An exposed β-strand poses a double chemical problem: its backbone needs hydrogen-bond partners, while the nonpolar side chains beside it need shelter from water. The target, a phytanoyl-CoA dioxygenase family protein from Algoriphagus sp., presents such strands to a 68-residue minibinder. All structures and binding effects described here are computed, and none has been measured.

Target sequence: MPRSGLIQRSRWRITPWHADQYYWPIDTDNTITAWIPIQATPLEMGPLEFSAKSQQIVFGRDLQIGDYSETKIKDNLRTNNFEQVIEAFDLGEVSFHSGWVFHRAGANQTDQIRKVMTVIYMDAEAKLMNPKNDNQIHDWNTWCPGAKIGEVIDTELNPVVG

Starting binder: MVMLRLLLPSSILEKAKRVLGKDPVRITLSSDDFDRLKAVVGDNEEELYKVARRMLEILVEAEEEFED

In silico complex, binder last:
């Protein structure tokens, strides 16, 4: 059975500032994430907002997503004069970003569900690392079940496509 | 709604990351590619993987063009 989307109150909540790499117990940052809205996504629907070039900084990389990360990362990015990029997505537009770029999304202020496909491309030689926190343990159990610490990730959920 | 975690050779990802440089990059899929993506969401994992691979190729190819 395909995974059904969550259509309750989560569509009205913001996605606080964060970097996806925090969640991944892997030994490399050689990753790219594609964010693919299935419908046109005007600004009021809450498309991703990126902090351009922020994958260069370390501050905030240890913060899980939440109210604290929203405040602390936002303040740091502003103080260090990082440019924020947010634009509506026309139908067929796709963005790519690195795992350490900080990003967020505003609340979906429409009554339509924002449907998105996300593809995370990871290095085929990436190894599972000892998880640093409970969030990485959750990612291991959810997306890399059966992978072993110190070994190349080779699970049925992570097919090699090239 | 649909989340994929795919593995690719290091060299392809390194090339694609050079295209990104330090900024997020946006591409626009052709109508045919986008229609294929929409048609396969939820039902055809093999075709979904091919479209996902094709998207990264489009990103990389945008940088290889001009030597004249």
């Amino acid at each position: 059975m395909p995974r059904s989307g969550l259509i309750q109150r989560s569509r009205w909540r913001i996605t606080p500032w964060h970097a996806d790499q925090y969640y991944w117990p892997i030994d490399t940052d050689n990753t790219i994430t594609a964010w693919i809205p299935i419908q046109a996504t005007p600004l009021e629907m809450g498309p991703l907002e990126f902090s351009a070039k922020s994958q260069q900084i370390v501050f905030g990389r240890d913060l899980q997503i939440g109210d604290y990360s929203e405040t602390k990362i936002k303040d740091n990015l502003r103080t260090n004069n990082f440019e924020q990029v947010i634009e509506a997505f026309d139908l067929g537009e796709v963005s790519f970003h690195s795992g350490w770029v900080f990003h967020r999304a505003g609340a979906n202020q429409t009554d339509q569900i924002r449907k998105v496909m996300t593809v995370i491309y990871m290095d085929a030689e990436a190894k599972l690392m000892n998880p640093k926190n409970d969030n990485q343990i959750h990612d291991w159990n959810t997306w890399c079940p059966g992978a072993k610490i110190g070994e190349v990730i080779d699970t049925e959920l992570n097919p090699v496509v090239g | 709604m649909v989340m994929l975690r795919l593995l690719l050779p290091s060299s392809i990802l390194e090339k694609a990351k050079r295209v990104l440089g330090k900024d997020p990059v946006r591409i626009t899929l052709s109508s045919d590619d986008f229609d294929r993506l929409k048609a396969v969401v939820g039902d055809n994992e093999e075709e979904l993987y091919k479209v996902a691979r094709r998207m990264l190729e489009i990103l990389v190819e945008a940088e290889e063009e001009f030597e004249d």

Each variant edits the parent, meaning the best binder so far. Target residues are labelled as such; all others are the binder's.

## Variant 1

S10, in helix 1, hydrogen-bonds to target D123 and, through its backbone, to target N30. What does S10N do?

The variant ranks lower, and its placement on the target is uncertain. Asparagine may be too long to reproduce serine's hydrogen bond.

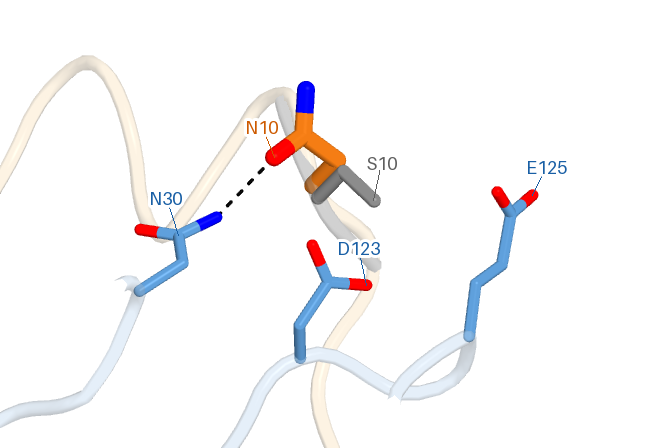
S10N near target N30, D123 and E125, with the old side chain gray, the new one orange and target residues blue. The close-ups each come from a single predicted structure, whose polar contacts are dashed; the discussion ignores those that don't recur across predictions.

## Variant 2

In helix 3, A52 rests against target V119 and Y121, and L59 against target F96. How do A52K and L59V fare together?

Predicted binding is greatly reduced, and no reliable complex emerges. A long, charged lysine probably suits this nonpolar spot poorly, though the smaller valine could also contribute.

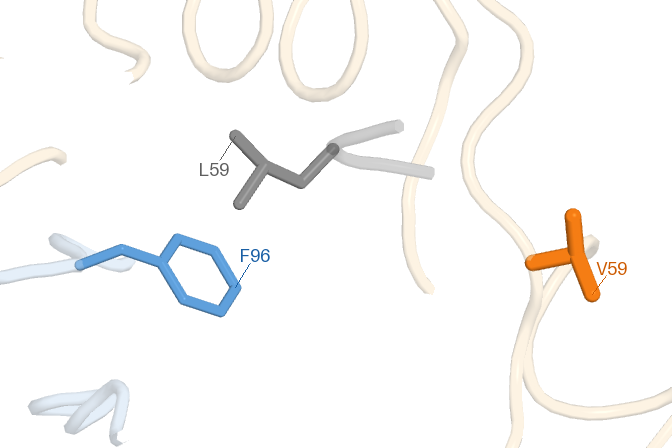
L59V beside target F96, with the variant laid onto the parent's pose.

## Variant 3

V2 touches target M117 and pairs with the backbone of target T118, while K17 salt-bridges target D29 and touches target N30 and I32. What follows from V2Q with K17N?

The pair is expected to reduce affinity. The new contacts are uncertain, but losing either valine's nonpolar surface or lysine's charge and reach could be responsible.

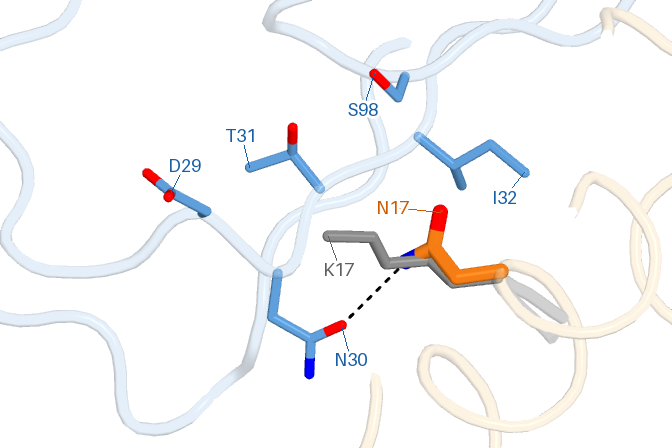
K17N among target D29, N30, T31, I32 and S98.

## Variant 4

L13 lies against target N30, Y121, M122 and D123, and L56 also meets target Y121. Where do L13V and L56E leave the design?

It ranks far lower, without a dependable binding geometry. Shortening one leucine may leave a gap, while replacing the other may bury an unpaired charge.

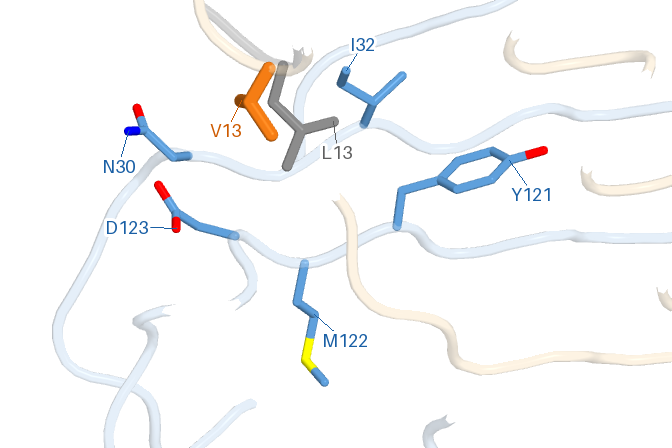
L13V among target N30, I32, Y121, M122 and D123.

## Variant 5

L4, on strand 1, contacts target M117 and V119, while L59 touches target F96. What is the effect of L4F with L59I?

The variant is predicted to bind more weakly and cannot be positioned reliably. Both edits remain hydrophobic, suggesting that shape matters at one or both sites.

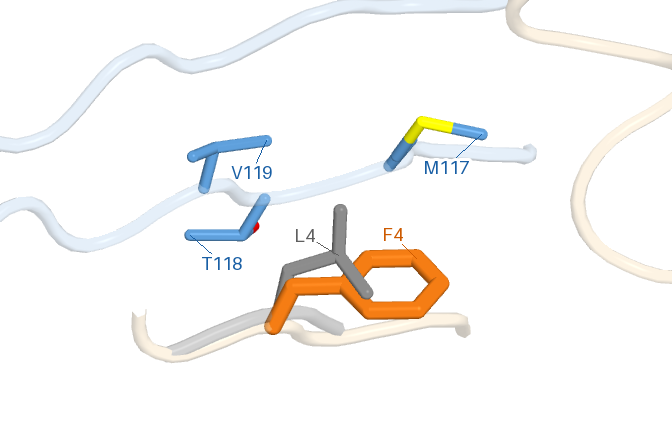
L4F beside target M117, T118 and V119.

## Variant 6

Loop residue K22 contacts target K53, Q55 and Q56, and R26 on strand 2 salt-bridges target E87 and E93. How does the design respond to K22G and R26K?

Predicted binding is essentially unchanged, so the parent stays. G22 retains the backbone hydrogen bonds and K26 the salt bridges, which probably explains the tolerance.

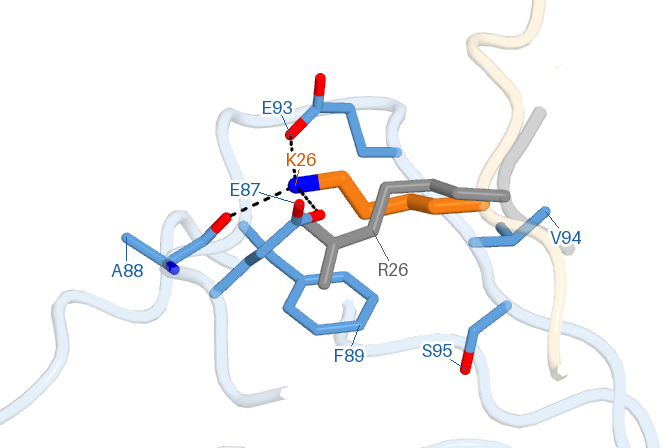
R26K near target E87, A88, F89 and E93.

## Variant 7

V25 pairs with the backbone of target F96, and L56 leans on target Y121. What happens with V25A and L56I?

This variant ranks far higher and becomes the parent. Both positions keep their partners, while elsewhere I27 gains contact with target V94 and R53 with target G162. The binder may settle more snugly, but the contacts do not reveal which edit matters.

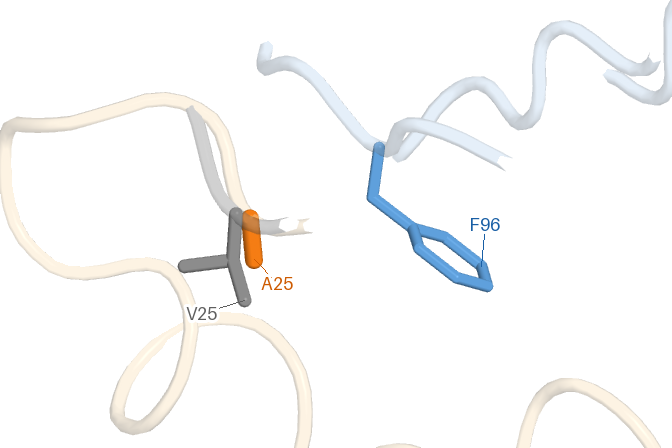
V25A beside target F96.

## Variant 8

L20, in helix 1, nestles against target I32, F96, H97 and S98, whereas E45 only grazes target M1 and P2. What comes of L20I with E45V?

A large reduction in affinity is expected. I20 keeps the same neighbors, V45 makes no lasting contact, and V2 loses its backbone bond to target V116. These modest changes leave the size of the drop unexplained.

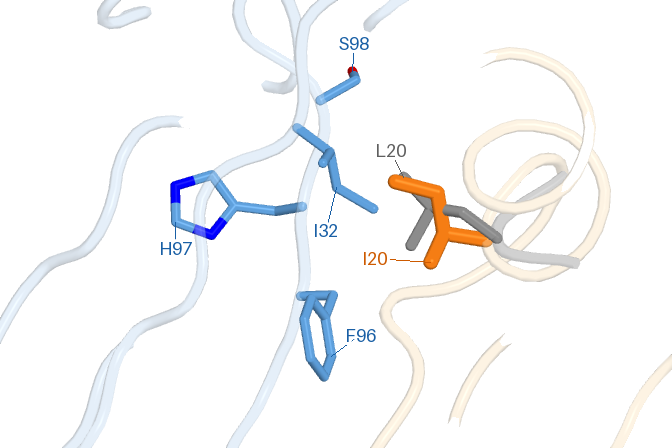
L20I against target I32, F96, H97 and S98.

## Variant 9

Loop residue L29 touches target V94 and pairs with the backbone of target G92, while A52 donates or accepts a backbone hydrogen bond with target Y121. How do L29K and A52V compare with the parent?

They rank far lower. K29 shifts to target L91 and G92, and V52 touches target Y121 without the hydrogen bond. Lost nonpolar packing, crowding at position 52, or both may be the cause.

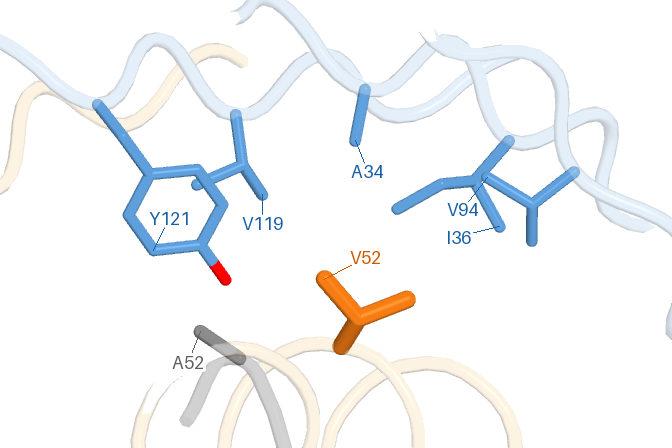
A52V among target A34, I36, V94, V119 and Y121.

## Variant 10

T28, on strand 2, lightly brushes target G92 and E93. What does T28D do?

Predicted binding is reduced. D28 remains peripheral, but R26 no longer rests against target E93. Repulsion between the aspartate and that glutamate is a plausible reason.

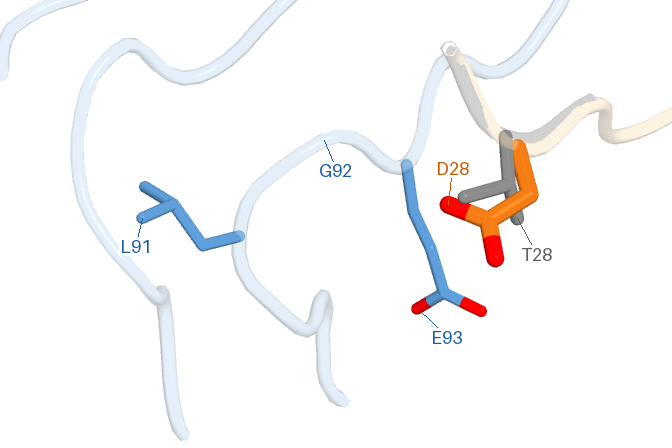
T28D near target L91, G92 and E93.

## Variant 11

L7 lies along target M122, A124, N158 and V160, and Y49 against target P159 and V161. What results from L7R with Y49R?

The variant is predicted to bind more tightly, and both edits carry forward. R7 keeps leucine's contacts, adding a salt bridge to target D154 and hydrogen bonds to the backbone of target A124, I153 and N158. R49 reaches the backbone of target E156. Arginine probably suits these sites because its stem packs while its tip finds oxygens, though neither edit is tested alone.

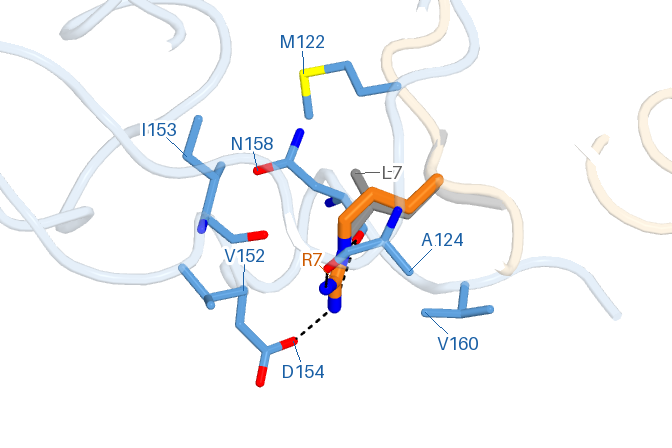
L7R among target M122, A124, I153, D154, N158 and V160.

## Variant 12

M3, on strand 1, touches target T118 and W143. How does M3E fare?

It is expected to enhance affinity and joins the parent. E3 retains only the contact with target W143, so packing offers no clear explanation. Attraction to nearby target R3 is possible, although no salt bridge appears.

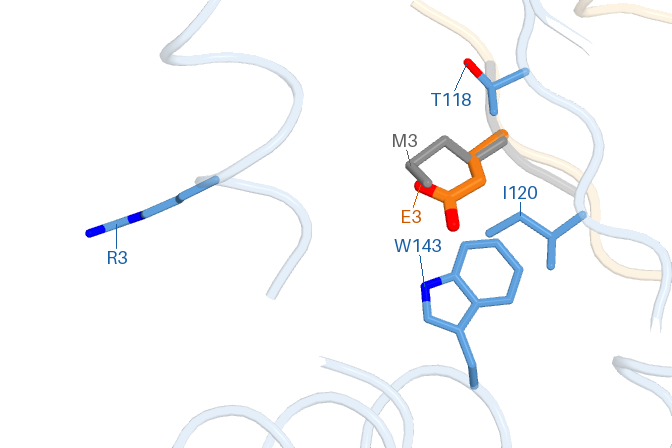
M3E near target R3, T118, I120 and W143.

## Variant 13

T28 now rests against target E93. What is the effect of T28K?

The ranking is about the same, and threonine stays. K28 touches that glutamate without forming a salt bridge. Together with T28D, this suggests a position that tolerates positive charge better than negative.

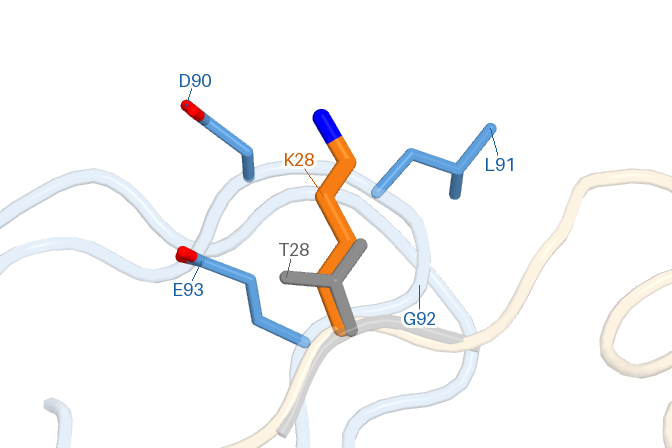
T28K near target D90, L91, G92 and E93.

## Variant 14

L4 covers target M117 and V119, while K17 touches target N30 and I32 and bonds to the backbone of target D29 and T31. What do L4E and K17R bring?

Predicted binding is sharply reduced. E4 preserves strand pairing but loses its side-chain packing, and R17 gains a hydrogen bond to target N30 but leaves target I32. Charge on a nonpolar patch is a likely cost, though arginine may share the blame.

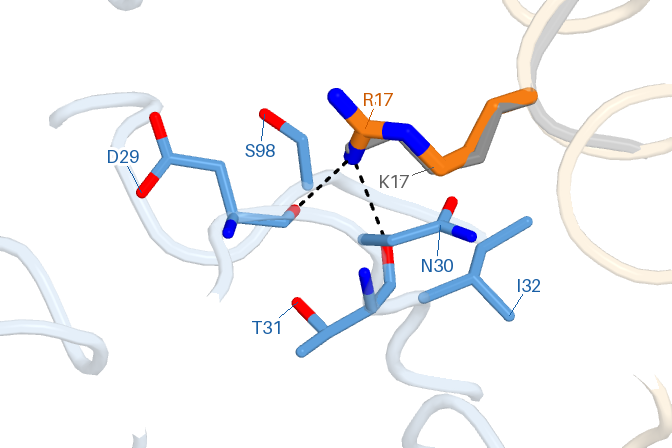
K17R among target D29, N30, T31, I32 and S98.

## Variant 15

L13 contacts target N30, I32, M122 and D123, and L37 in helix 2 meets target M117. What happens with L13M and L37F?

Predicted binding is improved, making this the parent. M13 additionally reaches target Y121, and F37 extends to target I36 and I38. Flexible methionine and broad phenylalanine may together fill the interface more completely.

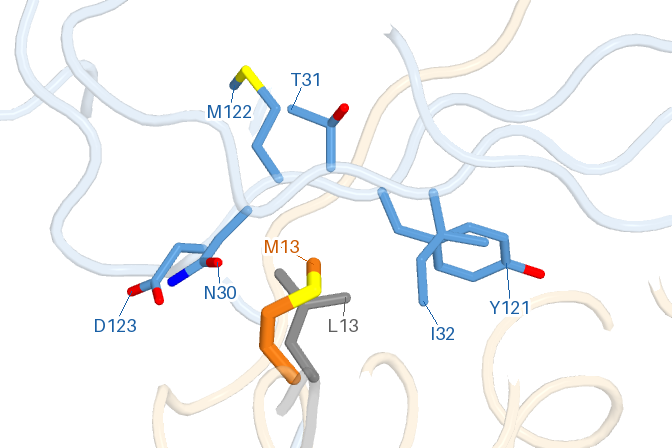
L13M among target N30, I32, Y121, M122 and D123.

## Variant 16

K17 hydrogen-bonds to target D29, T31 and S98, and L59 sits against target F96. Where does K17V with L59F rank?

It ranks lower than the parent. V17 touches target N30 and I32 without those hydrogen bonds, F59 still meets target F96, and K22 loses its hold on target K53 and Q55. Missing polar bonds or the bulkier ring could explain the decline.

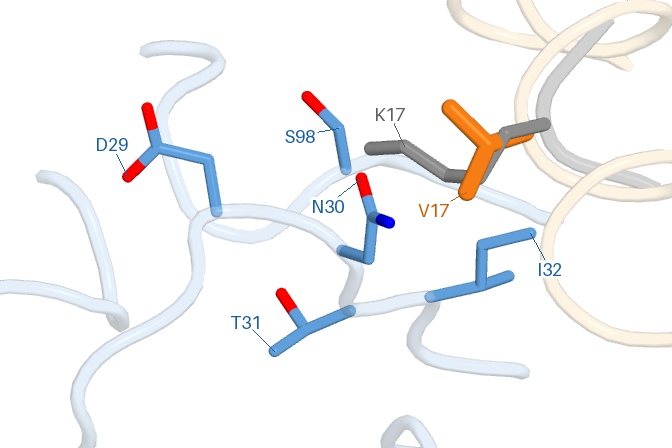
K17V among target D29, N30, T31, I32 and S98.

## What this target wants

The best design is variant 15, which carries M3E, L7R, L13M, V25A, L37F, Y49R and L56I. It ranks far higher than the start, with a confidently modelled interface.

Final binder: MVELRLRLPSSIMEKAKRVLGKDPARITLSSDDFDRFKAVVGDNEEELRKVARRMIEILVEAEEEFED

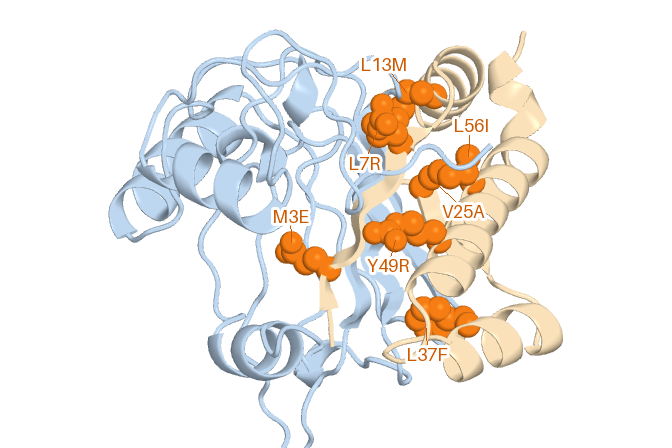
The final complex, with the target pale blue, the binder pale orange and side chains that differ from the start as orange spheres.

The predictions favor two paired strands: binder positions 4 to 8 along target T118 to A124, and positions 25 to 29 along target G92 to F96. Around them, they favor nonpolar side chains, with L4 and F37 over target M117, M13 and I56 against target Y121, L20 and L59 on target F96, L29 on target V94, and a small alanine at 52.

At the polar margins, the favored design offers S10 to target D123, K17 to the backbone of target D29 and T31, a positive residue at 26 to target E93, and arginines at 7 and 49 to the target's C-terminal loop. Glutamate is preferred over methionine at 3.

The predictions argue against asparagine at 10 and aspartate at 28. Less directly, since these edits come in pairs, they discourage charge at 4, 29, 52 or 56, extra bulk at 4 or 52, and replacing K17, L20 or L59.